Mutations in a minibinder against a DUF5071 domain-containing protein

The target was a DUF5071 domain-containing protein from Bacillales, and the sequence used may represent one domain of it.

Target sequence: MLKKGWVYLEASVEQLLTLSEEEKRSNLPFVLEWLKVGEIERNEGLAELLLQYPAEITPFIFELLEGEAMDYDLKKWMMENVICKLPFFVKIALEEQLQRIAQLPTDEERKRKLHEVAQTVLDSFI

The site was mostly helical. It included nonpolar target residues such as A55, P59, F62, F88, F89, V90, I92 and A93, along with the charged E33, K36, E56, E63 and E95.

Starting binder, 94 residues: MRRRERREKIREKLEIFAEEYEGMSDEEAIEKLKELAEISEKSDLYYELIFYLIMLAILAYRRNKELYDIVLEALRPLIEEAEKEEEEEEEEEE

Computed backbone of the complex, before any changes:
């Protein structure tokens, strides 16, 4: 059972992957919030979980790419591990935001090479 | 070829939907969804409906949990079907 709190975060990803579809969906909003605030480890298992719900995570990713969120490491992780593997229709919905990062990165995005990662994702649309 | 043309049509529809729904109420968005659903029943491809549902999910995400849940239940199988069609097209290309 997933709950807010420090005690279960690392075990949570492995337990999440074993839950029923209904349970995974009901916990997904909490997982995304934990990811946003840095309370869950960004690993291959988490990416696998997120990719099972491409439609459900699209609004979160849209906000992450569009916003001025200061967690540029999360943007990079998401582009490298999740966004690049999303279905075509979801990728197209995110294309304008990816193009902005690739072509018009902020100074912070450039320092972290987010423009290069975004371009790599855009190249996968071809 | 067909993929590039589809992508251009999809981008144009996405821009129109984004502009229309920025100021829309939840009730107006539901009525628009009903209109699009009727149109998609008469189309060989459901691409416009898929993108409308994606944009509606983005708008509903923080505004209306009930609408968001309804949209996601409709969207998931359409994405799965569309991915299947993309795989078939890739296999037919030489």
């Amino acid at each position: 059972m997933l709950k807010k709190g420090w005690v279960y975060l690392e075990a949570s990803v492995e337990q999440l992957l074993t839950l029923s579809e209904e349970e995974k969906r009901s916990n997904l909003p909490f997982v995304l919030e934990w990811l946003k605030v840095g309370e869950i480890e960004r690993n291959e298992g988490l990416a696998e979980l997120l990719l099972q719900y491409p439609a459900e995570i699209t609004p979160f990713i849209f906000e992450l790419l569009e916003g001025e969120a200061m967690d540029y490491d999360l943007k990079k992780w998401m582009m490298e591990n999740v966004i690049c593997k999303l279905p075509f229709f979801v990728k197209i919905a995110l294309e304008e935001q990816l193009q902005r990062i690739a072509q018009l990165p902020t100074d912070e995005e450039r320092k972290r090479k987010l423009h290069e990662v975004a371009q790599t994702v855009l190249d996968s649309f071809i | 070829m067909r993929r590039r043309e589809r992508r251009e049509k999809i981008r144009e529809k996405l821009e129109i939907f984004a502009e229309e729904y920025e100021g829309m109420s939840d009730e107006e968005a539901i009525e628009k969804l009903k209109e699009l659903a009727e149109i998609s029943e008469k189309s060989d491809l459901y691409y416009e409906l898929i993108f409308y549902l994606i944009m509606l999910a983005i708008l509903a995400y923080r505004r209306n949990k009930e609408l968001y849940d309804i949209v996601l239940e409709a969207l998931r199988p359409l994405i799965e079907e569309a991915e299947k069609e993309e795989e078939e097209e890739e296999e037919e290309e030489e």

All structures and outcomes here came from computational prediction, and none from an assay. Each variant was made from the best design so far, called the reference, and compared with it. Mutations always refer to the binder. The first reference was the starting design, which could not be placed reliably on the target.

1. I58Y in helix 3 was paired with L72I in helix 4, neither old residue having contacts that could be assigned. With both in place, predicted binding was about the same, and the reference was kept. The added aromatic ring and the shifted side-chain branch left the binder's placement uncertain.

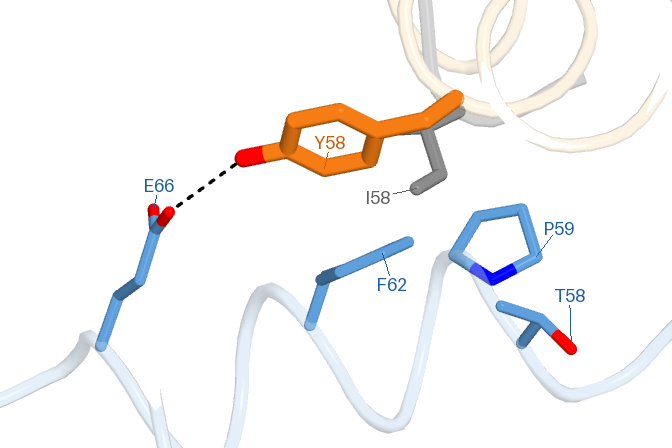
I58Y with target T58, P59, F62 and E66, showing the old side chain in gray, the new one in orange and target residues in blue. Throughout, dashed lines are the polar contacts of just the one model drawn; the discussion ignores those that don't recur across predictions.

2. L75I and R76K changed neighbors in helix 4 whose partners on the target were unknown. Carrying them, the design was predicted to be a weaker binder than the reference. Both mutations preserved chemical class, one aliphatic and one basic, and there was no dependable complex to explain the loss.

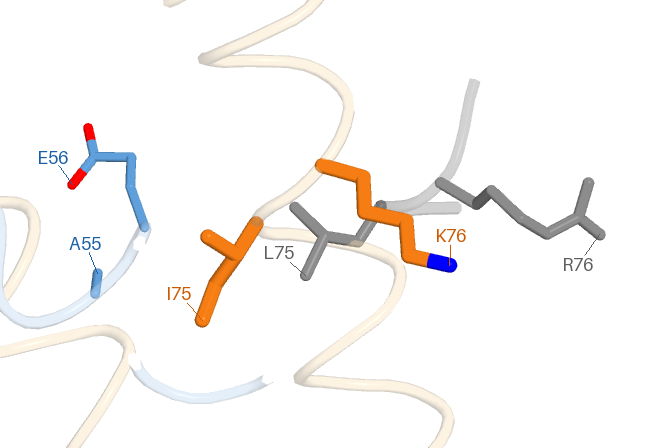
L75I and R76K with target A55 and E56, the old binder overlaid on the new pose.

3. I54V shortened a helix 3 side chain, as yet without assigned contacts, by one carbon. This variant was expected to bind about as tightly as the reference and was not kept. Its position on the target remained unresolved.

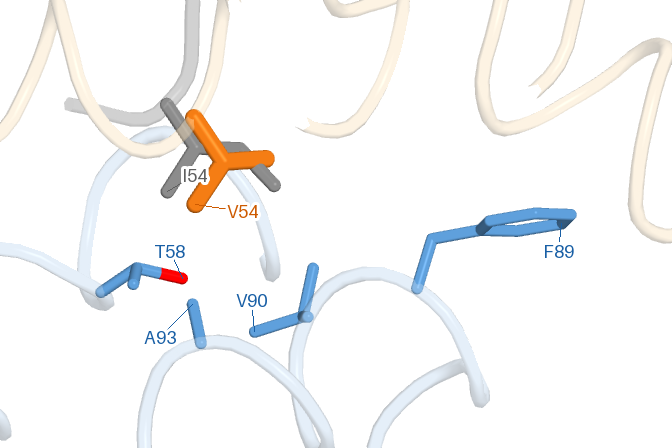
I54V with target T58, F89, V90 and A93.

4. F51Y was combined with I54V, both at helix 3 positions with no established contacts. In this binder, the pair reduced predicted binding, again without a reliable pose. Since I54V alone had been neutral, the hydroxyl added at position 51 was the likelier cause, by itself or together with the valine.

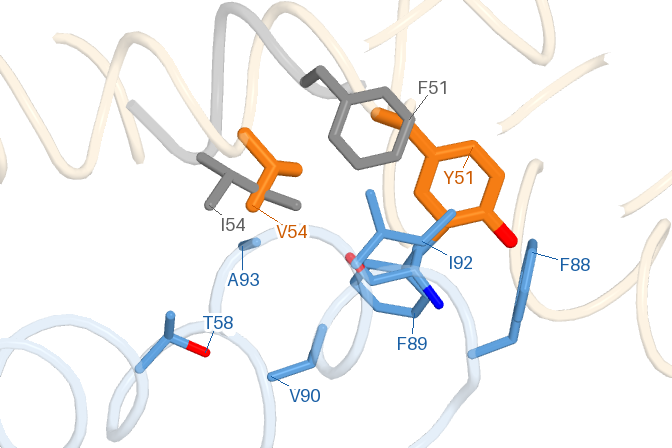
F51Y and I54V with target T58, F88, F89, V90, I92 and A93.

5. R7K in helix 1 came with I50V and A57P in helix 3, all replacing residues with undetermined contacts. The computed effect on binding was a reduction, and the pose stayed uncertain. Proline lacks the backbone amide hydrogen used within a helix, so A57P may have distorted helix 3, but the three mutations were not separated.

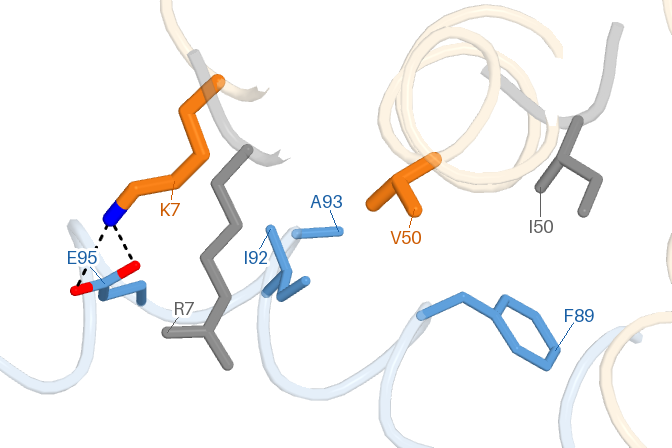
R7K and I50V with target F89, I92, A93 and E95, the old binder superimposed on the new pose.

6. R7E alone reversed the charge of binder R7, whose partners were still unknown. Carrying it, the binder was predicted to bind worse than the reference. No trustworthy contacts emerged, so the loss of arginine could not be distinguished from the arrival of an acid.

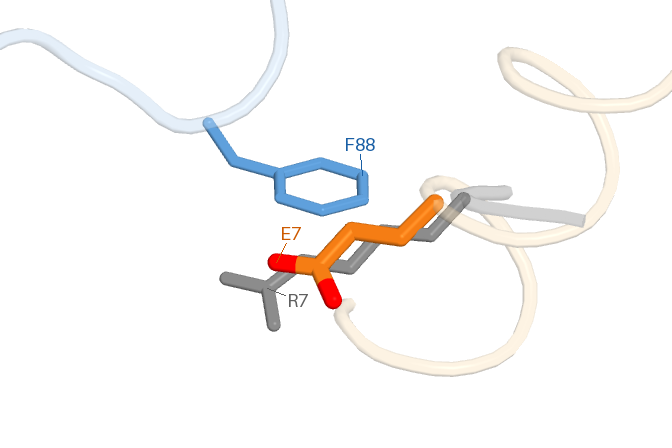
R7E with target F88, the old binder overlaid on the new pose.

7. R7A, I50M and R76D altered helices 1, 3 and 4 at positions lacking defined contacts. With these in place, the modelled binder bound less well and remained poorly located. Removing two arginines and adding an aspartate shifted the charge considerably, but no single mutation could be blamed.

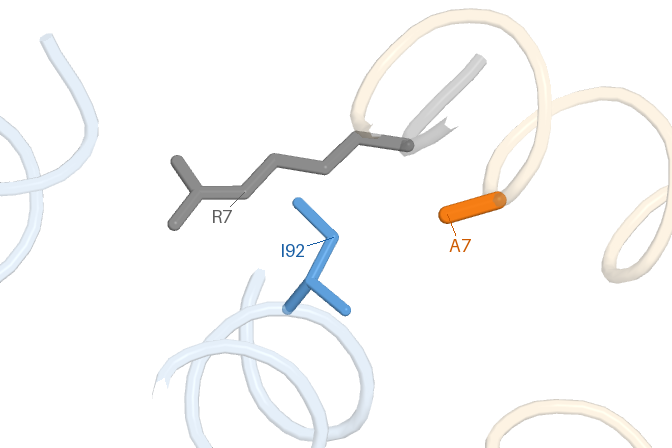
R7A with target I92, the old binder superimposed on the new pose.

8. R7Y put an aromatic ring in place of the same helix 1 arginine, still without a known partner. The result was predicted to be a weaker binder than the reference, with no settled pose. Taken with R7E, this suggested that arginine supplied something neither an acid nor a phenol could replace.

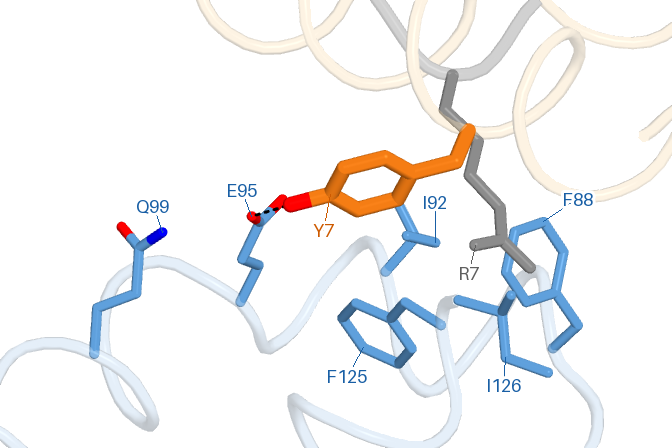
R7Y with target F88, I92, E95, Q99, F125 and I126.

9. L14F enlarged a helix 1 leucine that had no assignable contacts. This variant was expected to bind more tightly than the reference and replaced it. The binder now took a credible position, with its F14 against target I92 and A93. The broader ring probably covered this nonpolar patch better than leucine had, helping to define one orientation.

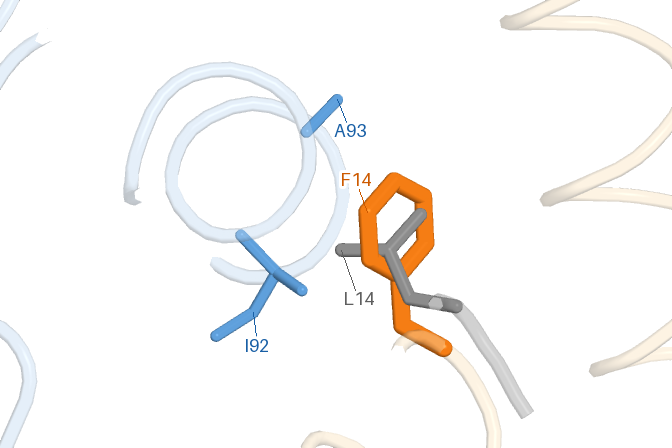
L14F with target I92 and A93, the old binder overlaid on the new pose.

10. R7F was paired with R62V. In the new reference, binder R7 rested on target F88, while binder R62, in the loop after helix 3, formed salt bridges with target E33 and E63 and lay near target K36. The predicted effect on binding was a large reduction, and the defined pose was lost. Valine could not preserve the salt bridges, but other replacements of R7 had also fared poorly, so either mutation may have contributed.

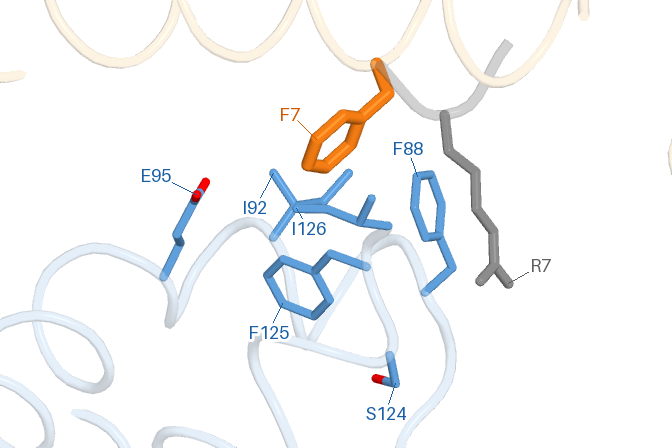
R7F with target F88, I92, E95, S124, F125 and I126.

11. I54F and I79L changed two isoleucines. Binder I54 had touched target A93, and binder I79 in helix 4 had touched target A55 and P87. Carrying both mutations, the binder was predicted to bind far better and became the reference. Its F54 reached target T58, F89, V90 and A93, and its L79 met target A55, F89 and V90. Binder F14 traded target A93 for F89, and binder E83 gained a hydrogen bond to that phenylalanine's backbone. Binder I50 and F51 lost contact with target F89, and binder E15 came near the like-charged target E95. Fuller packing around target F89 and V90 probably outweighed these costs, though neither mutation was tested alone.

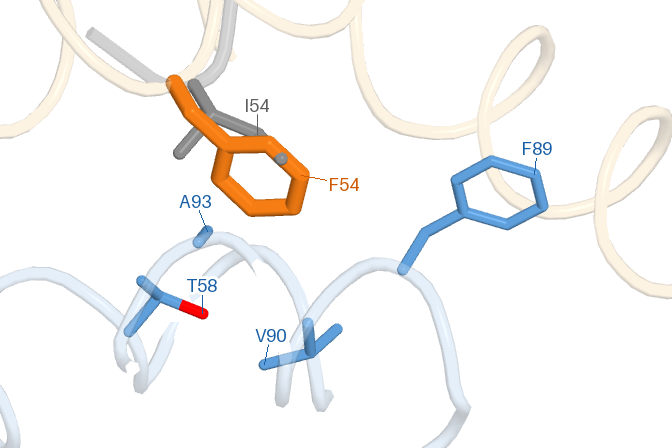
I54F with target T58, F89, V90 and A93.

12. R7W was combined with R62K. Binder R7 had lain against target F88, and binder R62 had packed and formed a salt bridge with target E63, close to target K36. In this binder, the pair sharply reduced predicted binding. The complex could no longer be modelled with confidence, so contacts could not show whether the bulky indole or the shorter basic side chain was responsible.

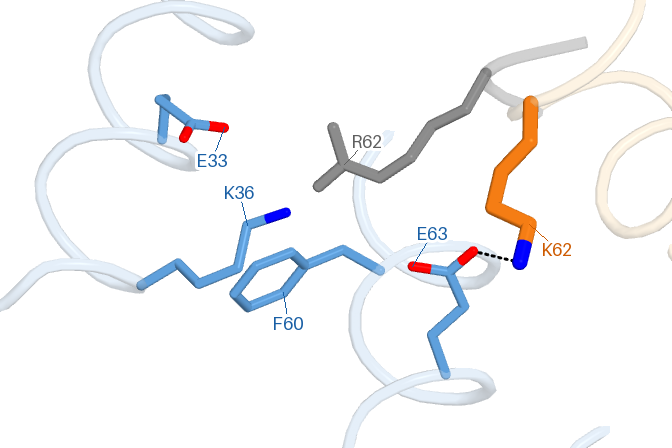
R62K with target E33, K36, F60 and E63.

13. R62K was next combined with R76P and E86L in helix 4. Binder R62 had paired with target E63, binder R76 had bridged to target E56 while pressing against the like-charged target R25, and binder E86 had no persistent partner. The computed effect on binding was an improvement, and all three mutations entered the reference. Binder K62 formed a salt bridge with target E33, still near target K36. Binder P76 sat on target A55 and binder L86 on target F88, while binder Y68 lost a hydrogen bond to the backbone of target E56. Added nonpolar contact and relief of repulsion may both have helped, but credit could not be divided. The presence of K62 here pointed toward R7W as the problem in variant 12.

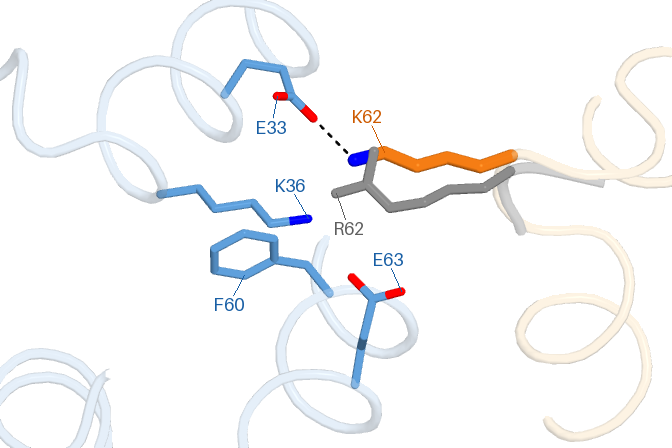
R62K with target E33, K36, F60 and E63.

14. R7W alone replaced the arginine lying against target F88. Carrying it, the binder was predicted to bind far worse than the reference. Binder W7 still touched target F88, but binder F14 lost target F89. Binder F51 picked up target F89 and I92, and binder F54 added target A55. Those additions did not compensate, perhaps because helix 1 depended on the charge or flexibility of arginine to sit well.

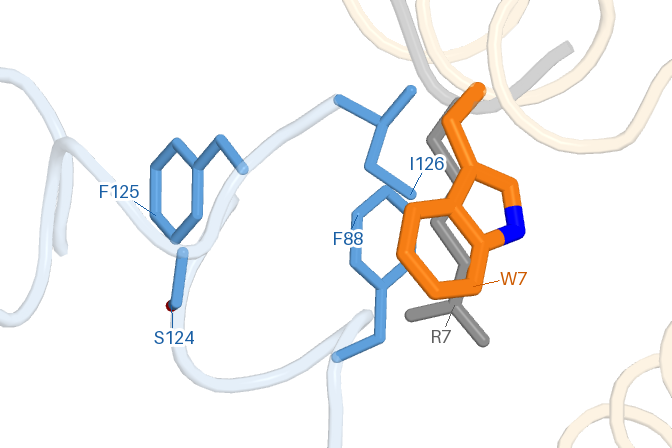
R7W with target F88, S124, F125 and I126.

15. R7W came with R11K and E73D. Binder R7 had touched target F88, and binder R11, a helical turn away, had packed against target I92, E95 and I126, with a salt bridge to that glutamate. Binder E73 in helix 4 had no regular contact. With these mutations in place, modelled binding was much weaker. Binder W7 spread over target F88, F89 and I92, binder K11 kept only the salt bridge, and binder D73 gained no partner. Binder I10 lost target F88 and F89, and binder F14 again lost the latter. The indole may have displaced neighboring side chains, and R7W alone had already caused a large decline.

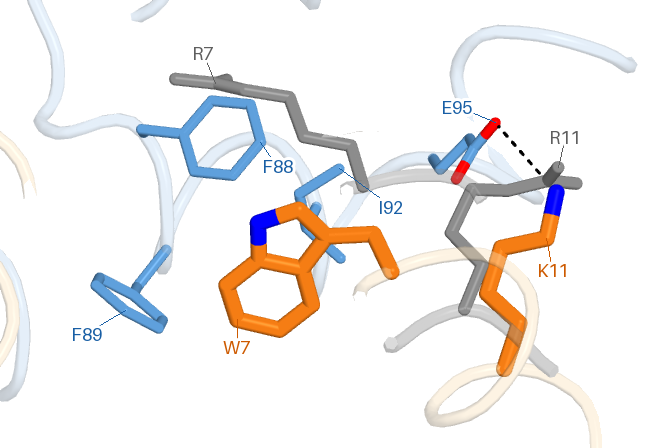
R7W and R11K with target F88, F89, I92 and E95, the old binder superimposed on the new pose.

16. R7W was paired with M55A. Binder R7 had rested on target F88, while binder M55 in helix 3 had only grazed target A93. Carrying both, the design was predicted to be a far weaker binder than the reference. Binder W7 contacted target F88, I92 and F125, and the new alanine made no lasting contact. Binder F14 moved from target F89 and I92 to A93, and binder F51 took over the vacated pair. Shrinking the methionine offered no rescue, and the repeated separation of binder F14 from target F89 suggested that tryptophan disturbed the seating of helix 1.

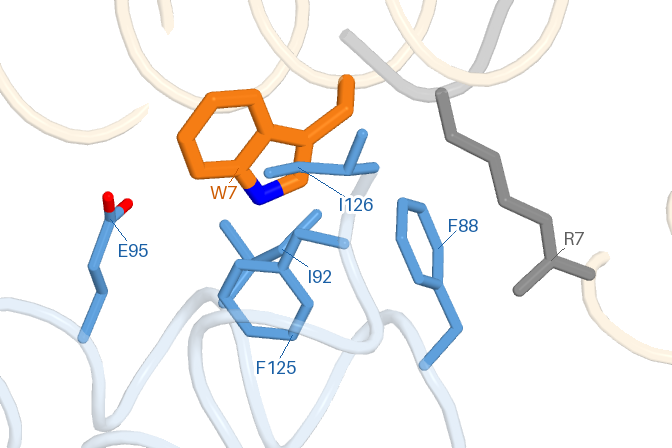
R7W with target F88, I92, E95, F125 and I126.

17. R11K, F51M and Y68L were made together. Binder R11 had engaged target I92, E95 and I126, binder F51 had no consistent partner, and binder Y68 in helix 4 had brushed target E56 and P59. This variant was expected to bind more weakly than the reference. Binder K11 retained only target E95, including the salt bridge, and binder L68 held no contact. Binder M51 settled against target F89, I92 and A93, while binder F14 lost the first two. Lysine's narrower contact, or competition between methionine and binder F14, could have accounted for the decline, but neither was isolated.

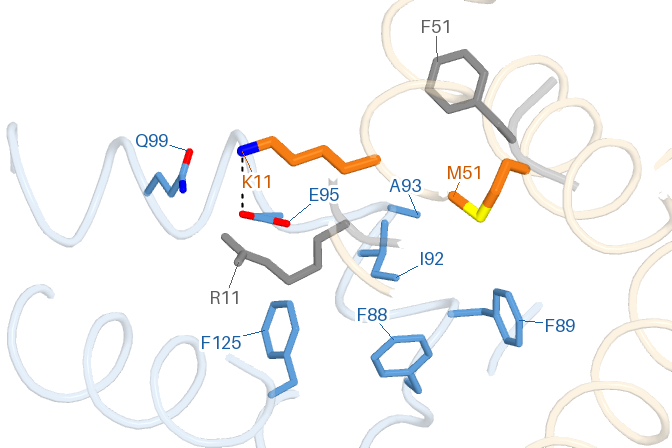
R11K and F51M with target F88, F89, I92, A93, E95, Q99 and F125.

18. L72K replaced a helix 4 leucine that had lain against target A55 and E56. In this binder, the mutation greatly reduced predicted binding. Binder K72 made no stable contact, not even a salt bridge with target E56. The position probably needed nonpolar packing, which a charged side chain that favors water supplied poorly despite the nearby acid.

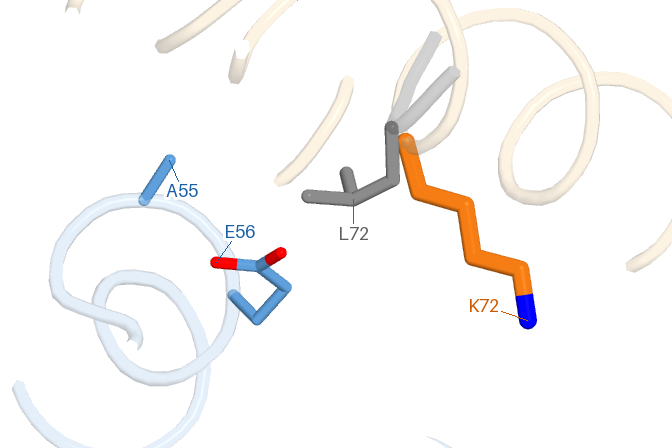
L72K with target A55 and E56.

The best design overall was variant 13, carrying L14F, I54F, R62K, R76P, I79L and E86L. It was predicted to bind far better than the starting design, and its interface was modelled with confidence.

Final sequence: MRRRERREKIREKFEIFAEEYEGMSDEEAIEKLKELAEISEKSDLYYELIFYLFMLAILAYKRNKELYDIVLEALPPLLEEAEKELEEEEEEEE

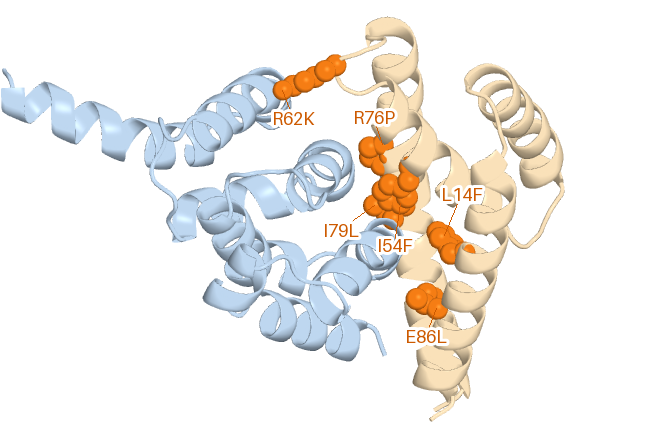
The whole final complex, with the target in pale blue, the binder in pale orange and side chains that differ from the start as orange spheres.

For this target, the predictions favored nonpolar coverage of F88, F89, V90, I92 and A93 from three binder helices. The best design supplied aromatic rings at binder positions 14 and 54 and aliphatic side chains at 10, 79 and 86, while its E83 hydrogen-bonded to the backbone of target F88 and F89. Binder L72, L75, P76 and L79 gathered around target A55, and binder I58 and Y61 covered target P59. Single mutations supported phenylalanine over leucine at 14 and leucine over lysine at 72, whereas the other retained mutations were supported only in groups.

Around this core, the predictions favored arginine at binder position 7, against target F88. Less directly, they favored arginine at 11, where it combined packing with a salt bridge to target E95, and a basic residue at 62 within reach of target E33 or E63. They argued against tryptophan, tyrosine or glutamate at binder position 7 and lysine at 72. They also cautioned against changes that drew binder F14 away from target F89, since those variants fared worse even when they gained contacts elsewhere.